# Recognition of a Flavobacteriaceae glyoxalase by a minibinder

The binder covered a largely helical surface of a glyoxalase from Flavobacteriaceae, where a patch of phenylalanine, leucine and alanine side chains lay beside a stretch rich in lysine and arginine. All structures and binding changes described here were computed, not measured.

Target sequence: MTIKKDIKSRPIINKALVSEIMTSDEKFQNATLRPIIKMKHELLIAYFEHYLAIQKFDFNELSELKKIAFIERAFSKDIQFRSEVKGMIIGHFTLEEFSMYKNFLKESNKRILNIVKERVLSTLTS

Starting binder: QNSRMSDDEYFREFMLRWLEDLLNGDDDDDYDDDYDEEEALAFLLAIMNRLYGNDEEFLELLARLR

Folding the sequences together gives this model.
């Protein structure tokens, strides 16, 4: 019951429509990853702002290049932060979606992190 | 006696440690299967050259790419 309600709450993304010429991982990205990440946008930004608040510097006083570099580092080298972001998205999967995710595990994780990173960049940098 | 590090000094160390980690390369704890080291290194070098192009420690790390 609640699983169908969660899927029904996901946004429709016209630019992420599924087509038959896409690879299976591209289809999963557009049908599952992008809608969930868009649905969770505000929480993901709030989570990253919390991550910033525990740093030893003031993010808002960094130059734009330093802001971009810090965000890139968080999404590339902070293994715990990366795992937390992946977990927040995976937690919204249905069992069918999780079964699909397991077939494309490395590529899906890369796509999750890249999509979330781009949203953080577009929101917190110029 | 006041040794306050500026935010710029903390960020410089942050960036230099990141570059050093990528150059050393082979720590399993630092790498997921979903991480592209070559893209990260290329991005990092471009940014650090603009921010720290005259920095002696950066130039020493950069020389290790030869």
């Amino acid at each position: 019951m609640t699983i169908k309600k969660d899927i029904k709450s996901r946004p429709i993304i016209n630019k992420a429509l599924v087509s038959e010429i896409m690879t299976s991982d591209e289809k999963f990205q557009n049908a599952t990853l992008r809608p969930i990440i868009k649905m969770k946008h505000e929480l993901l930004i709030a989570y990253f702002e919390h991550y910033l608040a525990i740093q030893k510097f003031d993010f808002n006083e960094l130059s734009e290049l330093k802001k971009i570099a810090f965000i890139e580092r968080a999404f590339s080298k902070d293994i715990q932060f990366r795992s937390e972001v992946k977990g927040m998205i995976i937690g919204h999967f249905t069992l069918e979606e999780f079964s699909m995710y397991k077939n494309f595990l490395k590529e899906s994780n890369k796509r999750i992190l890249n999509i979330v990173k781009e949203r953080v960049l577009s929101t917190l940098t110029s | 006696q006041n040794s306050r590090m500026s935010d710029d000094e903390y960020f410089r160390e942050f960036m230099l440690r990141w570059l050093e980690d990528l150059l050393n390369g082979d720590d399993d704890d630092d790498y997921d299967d979903d991480y592209d080291e070559e893209e990260a290194l290329a991005f990092l070098l471009a940014i650090m050259n603009r921010l720290y192009g005259n920095d002696e420690e950066f130039l020493e790390l950069l020389a290790r790419l030869r």

The binder's first helix laid Phe11, Phe14 and Trp18 along the target, from Phe57 to Lys77. Its second helix placed Leu51 against target Leu65 and Lys66, and the acidic loop between the helices reached target Arg82 and Lys86. Each variant was made from the best design so far, and its mutations were carried forward only if it improved on that design.

## Asp7Val+Asp8Tyr+Phe11Met

In this variant, the predicted interaction with the target was weakened. Binder Phe11 had nestled among target Phe57, Leu62, Lys66 and Phe70, while Asp8 paired with target Lys66 and Asp7 hydrogen-bonded to the backbone of target Asp58. No reliable pose emerged, perhaps because the ring and both polar links were removed together.

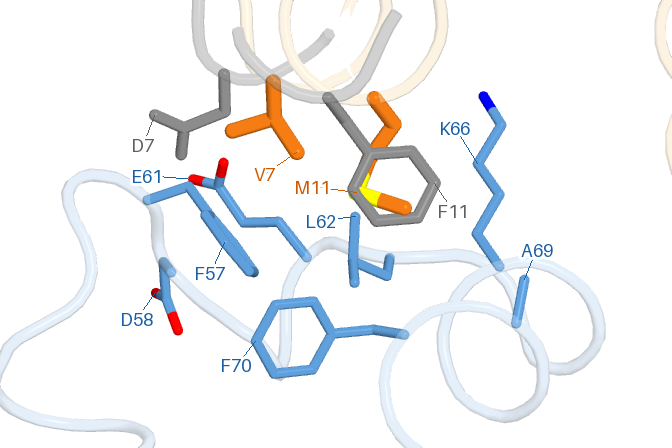
Phe11Met and Asp7Val near target Phe57, Asp58 and Lys66, with old side chains in gray, new ones in orange and target residues in blue. Here and below, any dashes link polar atoms that lie close in one sampled model; a bond that most other predictions lack is treated as absent in the text.

## Met5Leu+Tyr10Arg+Asp29Ala

This set was predicted to outperform the starting binder and was kept. Binder Tyr10 had rested against target Lys56, whereas Arg10 hydrogen-bonded to that residue's backbone and lay against target Phe57. Elsewhere, binder Asp21 gained a salt bridge to target Lys77. Neither Leu5 nor Ala29 made a lasting contact, so arginine, a long hydrogen-bond donor, was a plausible but unproven contributor.

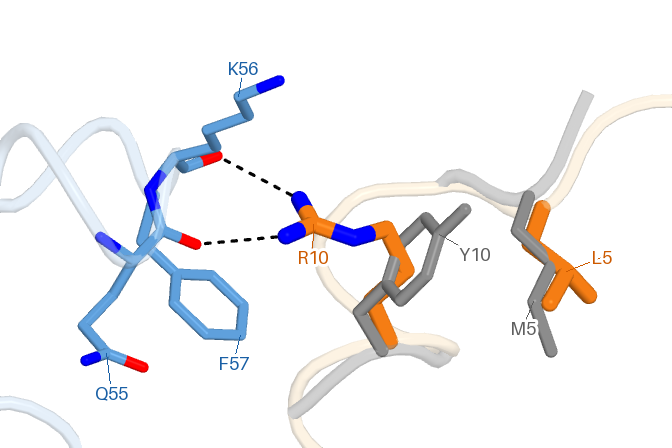
Tyr10Arg and Met5Leu with target Gln55, Lys56 and Phe57.

## Phe11Tyr+Tyr31Phe+Leu51Trp

Modelled binding of this mutant was greatly diminished. Binder Phe11 and Leu51 had covered the nonpolar patch and Tyr31 had touched target Ile79, but the variant could not be placed with confidence. A buried hydroxyl at position 11 or a bulky indole at 51 may have spoiled the fit.

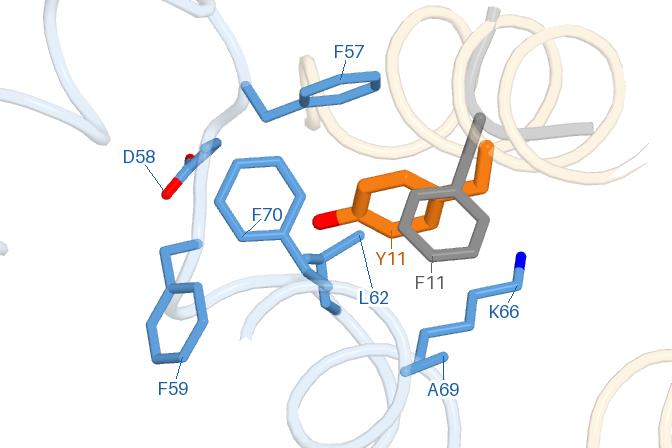
Phe11Tyr laid onto the earlier pose, among target Phe57, Leu62, Lys66 and Phe70.

## Arg10Ile+Phe11Val+Ile47Leu

The binder bearing these mutations was predicted to underperform the best design so far. Val11 still reached target Phe57 and Leu62 but fell short of Lys66 and Phe70, and Ile10 could not supply arginine's hydrogen bond. Leu47, like Ile47, met target Leu65 and Ala69, suggesting that the cost arose in the first helix.

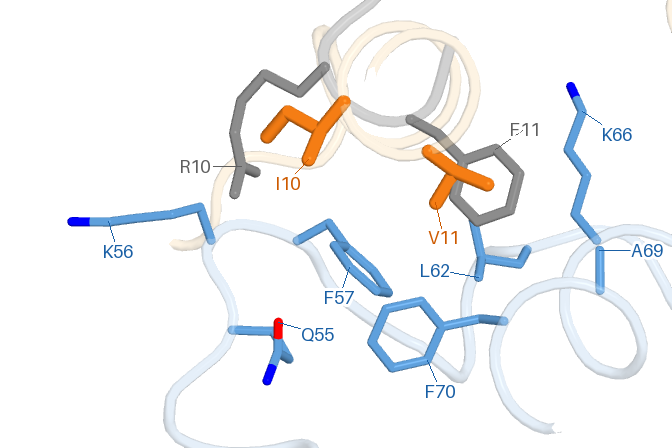
Phe11Val and Arg10Ile with target Lys56, Phe57, Leu62 and Phe70.

## Asp8Phe+Phe14Trp+Tyr52Trp

Computed affinity fell sharply for this variant, and no dependable pose was found. Phe8 could not replace the salt bridge to target Lys66, and tryptophan may have been too large where binder Phe14 had met target Phe57, Phe70 and Arg73. Binder Tyr52 had only grazed target Lys66.

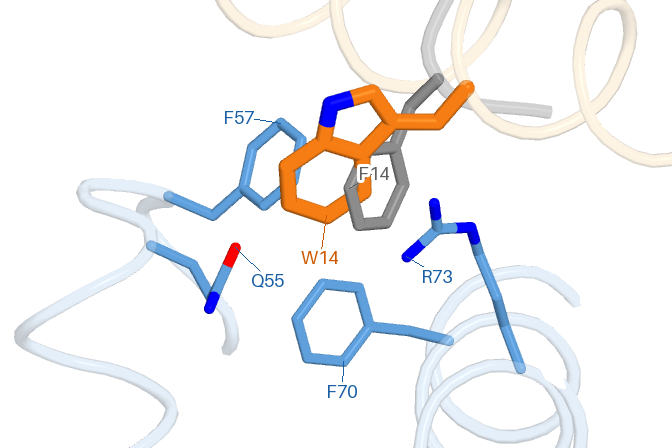
Phe14Trp beside target Phe57, Phe70 and Arg73.

## Asp7Gly+Phe11Tyr+Tyr31Gln+Leu51His

In this variant, the predicted interaction was much weaker, and the binder's placement was uncertain. Tyr11 and His51 brought polar groups to positions that had made nonpolar contacts around target Leu62, Leu65 and Phe70. Glycine may also have loosened the binder's first helix.

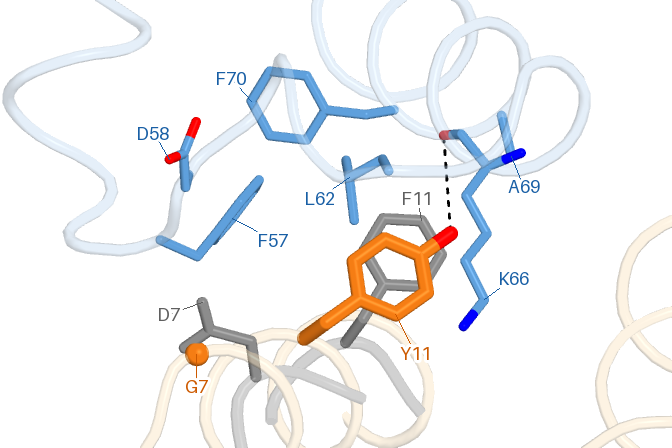
Phe11Tyr and Asp7Gly with target Phe57, Asp58, Leu62 and Phe70.

## Trp18Asp+Asp34Arg+Tyr52Gln

This set ranked far below the best design so far in the predictions. Binder Trp18 had spanned target Glu72, Arg73, Ser76 and Lys77, and Asp34 had paired with target Arg82 and Lys86. The binder now sat differently, with Asp18 at target Phe98 and Lys102, and Arg34 and Gln52 disengaged. Losing the indole and reversing a charge probably undermined the original arrangement.

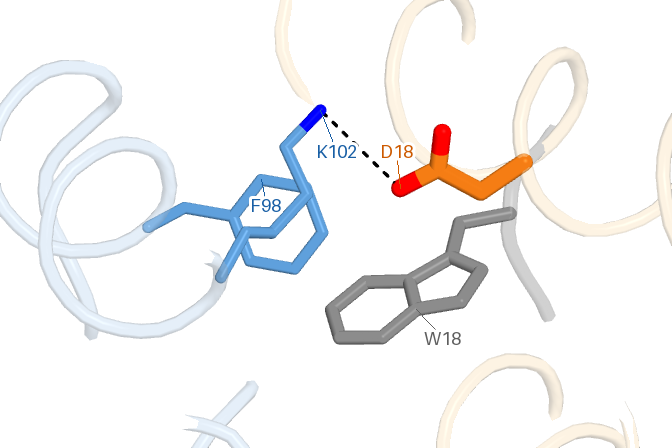
Trp18Asp near target Phe98 and Lys102, with the earlier binder laid onto the variant's pose.

## Glu9Gln+Phe14Met+Glu37Ala

Modelled binding of this mutant was enhanced, and all three mutations were retained. Met14 kept the contacts with target Phe70 and Arg73, though here not with Phe57, while binder positions 9 and 37 had no stable partner before or after. The contacts did not explain the gain.

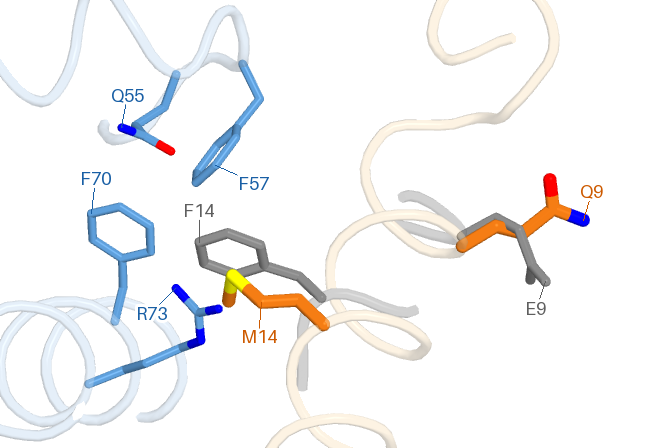
Phe14Met and Glu9Gln with target Phe57, Phe70 and Arg73.

## Phe11Glu+Met14Phe+Tyr35Glu

The binder carrying these changes was predicted to fare far worse and had no trustworthy pose. Glu11 put a charge where a ring had met target Leu62, Lys66 and Phe70, probably a costly place to shed water. Binder Tyr35 also gave up the ring that had touched target Ser76, while position 14 returned to a previously tolerated residue.

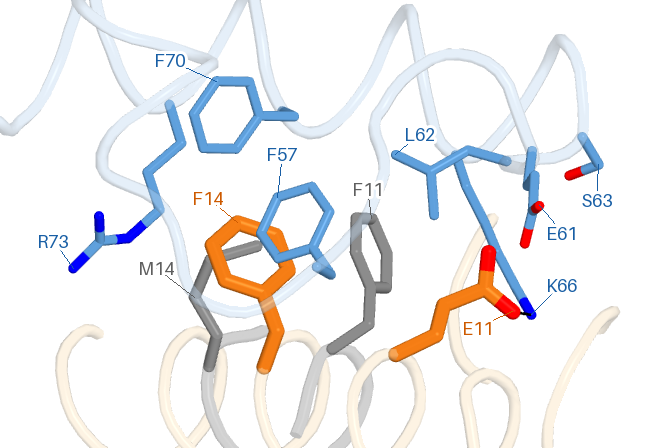
Phe11Glu and Met14Phe near target Leu62, Lys66, Phe70 and Arg73.

## Asp30Thr+Asp34Glu+Leu51Asp

Expected affinity dropped steeply with this combination. Glu34 preserved the salt bridges to target Arg82 and Lys86 and added a hydrogen bond to Asn109, and binder position 30 remained free. Asp51, however, lost leucine's contact with target Leu65, and binder Phe11 parted from target Phe70. Poorer nonpolar packing apparently outweighed the added polar bond.

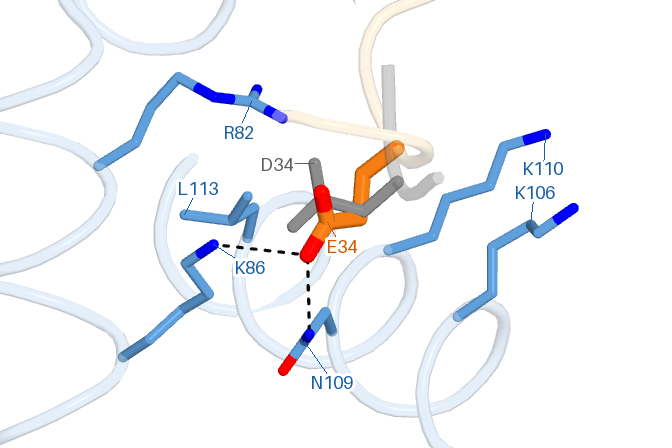
Asp34Glu among target Arg82, Lys86, Asn109 and Lys110.

## Arg10Val+Trp18Leu+Asp34Gln+Tyr52Asp

In this variant, the computed interaction was severely weakened. The binder shifted, bringing Val10 to target Leu95, Leu18 to target Phe98 and Leu105, and Gln34 to target Ile79. Without the arginine hydrogen bond, the broad indole and the Asp34 salt bridges, too little may have remained to hold the former pose.

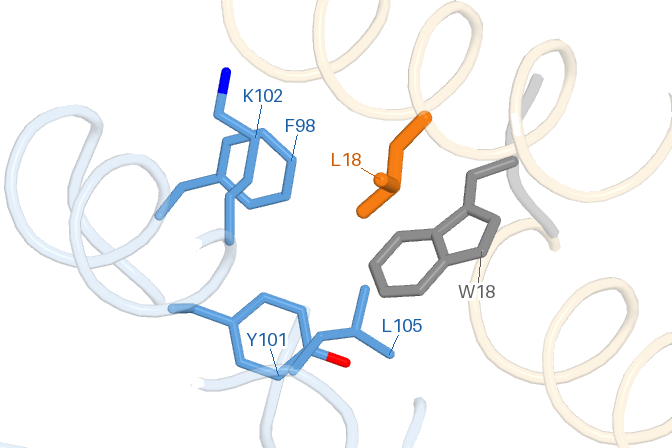
Trp18Leu near target Phe98 and Leu105, with the earlier binder laid onto the variant's pose.

## Asn2Asp+Asp7Pro+Asp32Glu+Asn49Thr

This set was predicted to surpass the best design so far and replaced it. Binder Asp32 had by then lost its initial contacts, whereas Glu32, one methylene longer, touched target Ile79 and formed a salt bridge with Lys86. Pro7 only brushed target Phe57, and Asp2 and Thr49 found no lasting partners. The longer reach may have helped, although it was not tested alone.

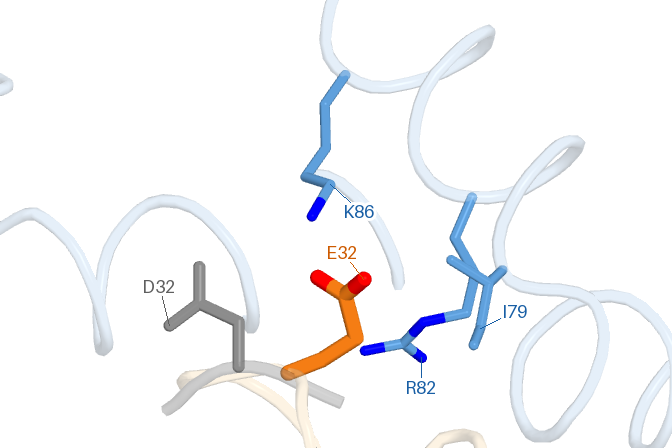
Asp32Glu beside target Ile79, Arg82 and Lys86.

## Arg4Asn+Met15Leu+Arg66Gln

Modelled binding of this mutant was about the same, and it was not adopted. Leu15 covered target Ala69 as methionine had, and binder positions 4 and 66 remained unengaged. Binder Arg10 lost its contacts while Ala29 gained one with target Lys77, with no evident net effect.

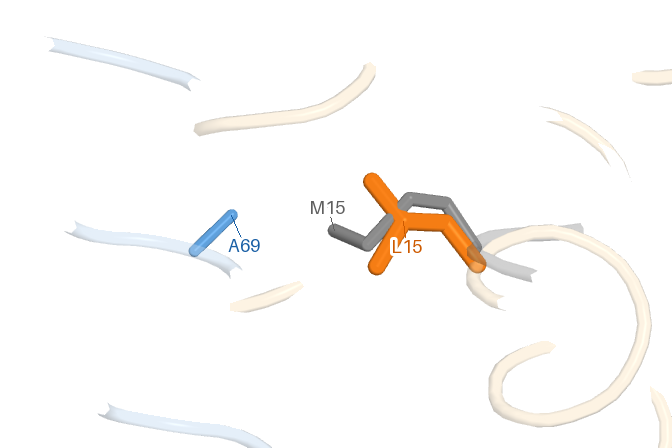
Met15Leu beside target Ala69.

## Met14Phe+Asp28Asn+Asp36Lys

The binder with these mutations fell far short of the best design so far in predicted binding, and its pose was unresolved. Binder Asp36 had paired with target Lys110, so lysine there plausibly turned attraction into repulsion. Asn28 removed another loop charge, and any effect of restoring Phe14 could not be separated out.

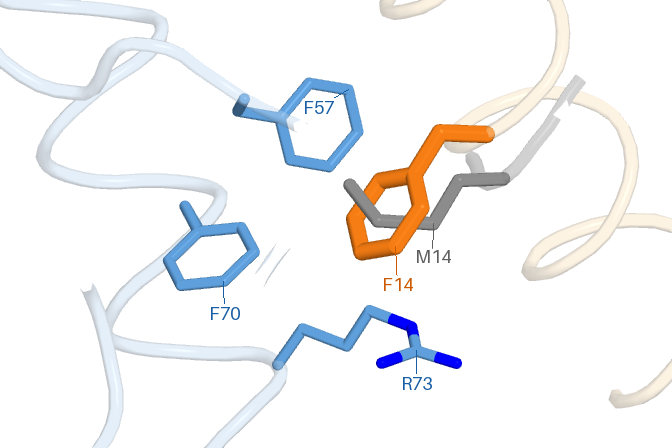
Met14Phe with target Phe57, Phe70 and Arg73.

## Arg10Gln+Ala29Tyr+Asp33Gln

Computed affinity went down for this variant. Gln10 lacked the hydrogen bond to target Lys56, and binder Asp27 lost a salt bridge to target Lys77. Tyr29 merely skimmed target Ile79, and the closer contact of Gln33 with target Lys106 apparently did not compensate.

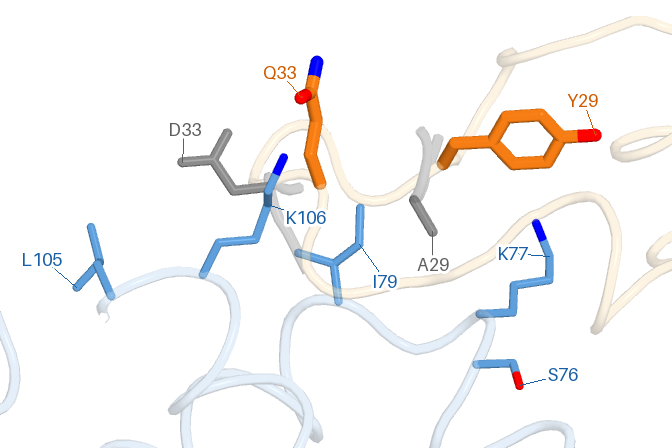
Ala29Tyr and Asp33Gln near target Lys77, Ile79 and Lys106.

## Pro7Trp+Asp8Tyr+Arg10Ile+Glu32Val

In this variant, the predicted interaction was weakened. Trp7 lay against target Phe57, Asp58 and Glu61 and took over the hydrogen bond to the Lys56 backbone from binder position 10. Tyr8 and Val32, however, gave up salt bridges to target Lys66 and Lys86, respectively, which may have cost more than the new packing supplied.

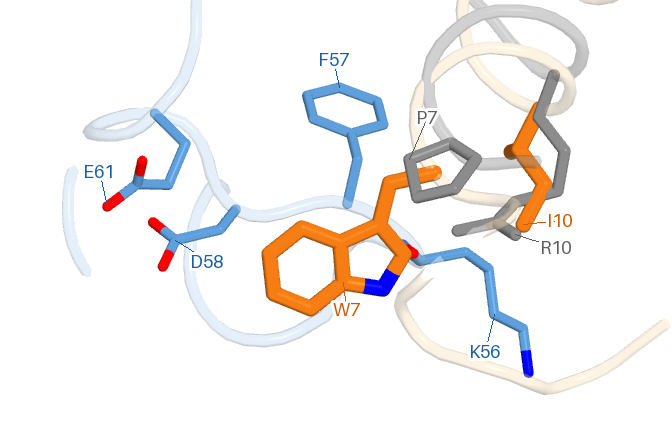
Pro7Trp and Arg10Ile with target Lys56, Phe57, Asp58 and Glu61.

## Arg10His+Asp27Lys+Tyr52Ser

This set was predicted to trail the best design so far by a wide margin. The pose changed, and none of the new residues held a contact. Binder Arg10 had bonded to target Lys56 and Asp27 to target Lys77, so losing one link and reversing a charge in the other may have displaced the binder.

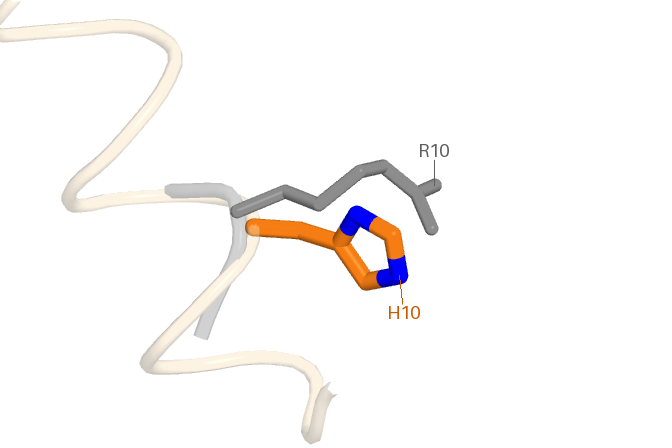
Arg10His, with the earlier binder laid onto the variant's pose and no target residue near enough to draw.

## What the target wants from a binder

The best design overall came from the Asn2Asp+Asp7Pro+Asp32Glu+Asn49Thr variant, which also carried Met5Leu+Tyr10Arg+Asp29Ala and Glu9Gln+Phe14Met+Glu37Ala. Its interface was modelled with confidence, and its predicted binding was far better than that of the starting binder.

Final binder: QDSRLSPDQRFREMMLRWLEDLLNGDDDADYEDDYDAEEALAFLLAIMTRLYGNDEEFLELLARLR

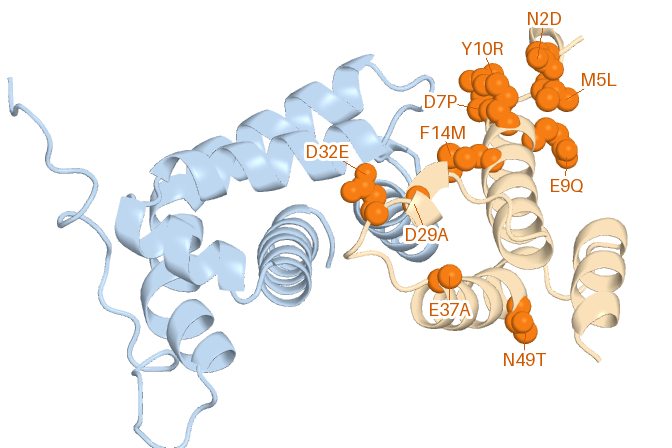
The final complex, with the target in pale blue, the binder in pale orange and side chains that differ from the start as orange spheres.

Because mutations always came in groups, preferences at single positions remained inferences. The predictions favored a nonpolar binder face, with Phe11 among target Phe57, Leu62 and Phe70, Trp18 across the target helix from Glu72 to Lys77, and Leu51 on target Leu65, supported by binder Phe43 and Ile47. Methionine suited binder position 14, and either methionine or leucine served at 15.

Around this face, they favored a long hydrogen-bond donor, Arg10, and acids opposite the target's basic residues: binder Asp8 for target Lys66, Asp21 and Asp27 for target Lys77, Glu32 for target Lys86, Asp34 for target Arg82 and Lys86, and Asp36 for target Lys110. They disfavored variants that made binder positions 11 or 18 smaller or more polar, put polar or bulky residues at 51, or neutralized or reversed the paired acids. Every variant that replaced binder Tyr52 also fared far worse, so the predictions favored keeping it despite its marginal contact.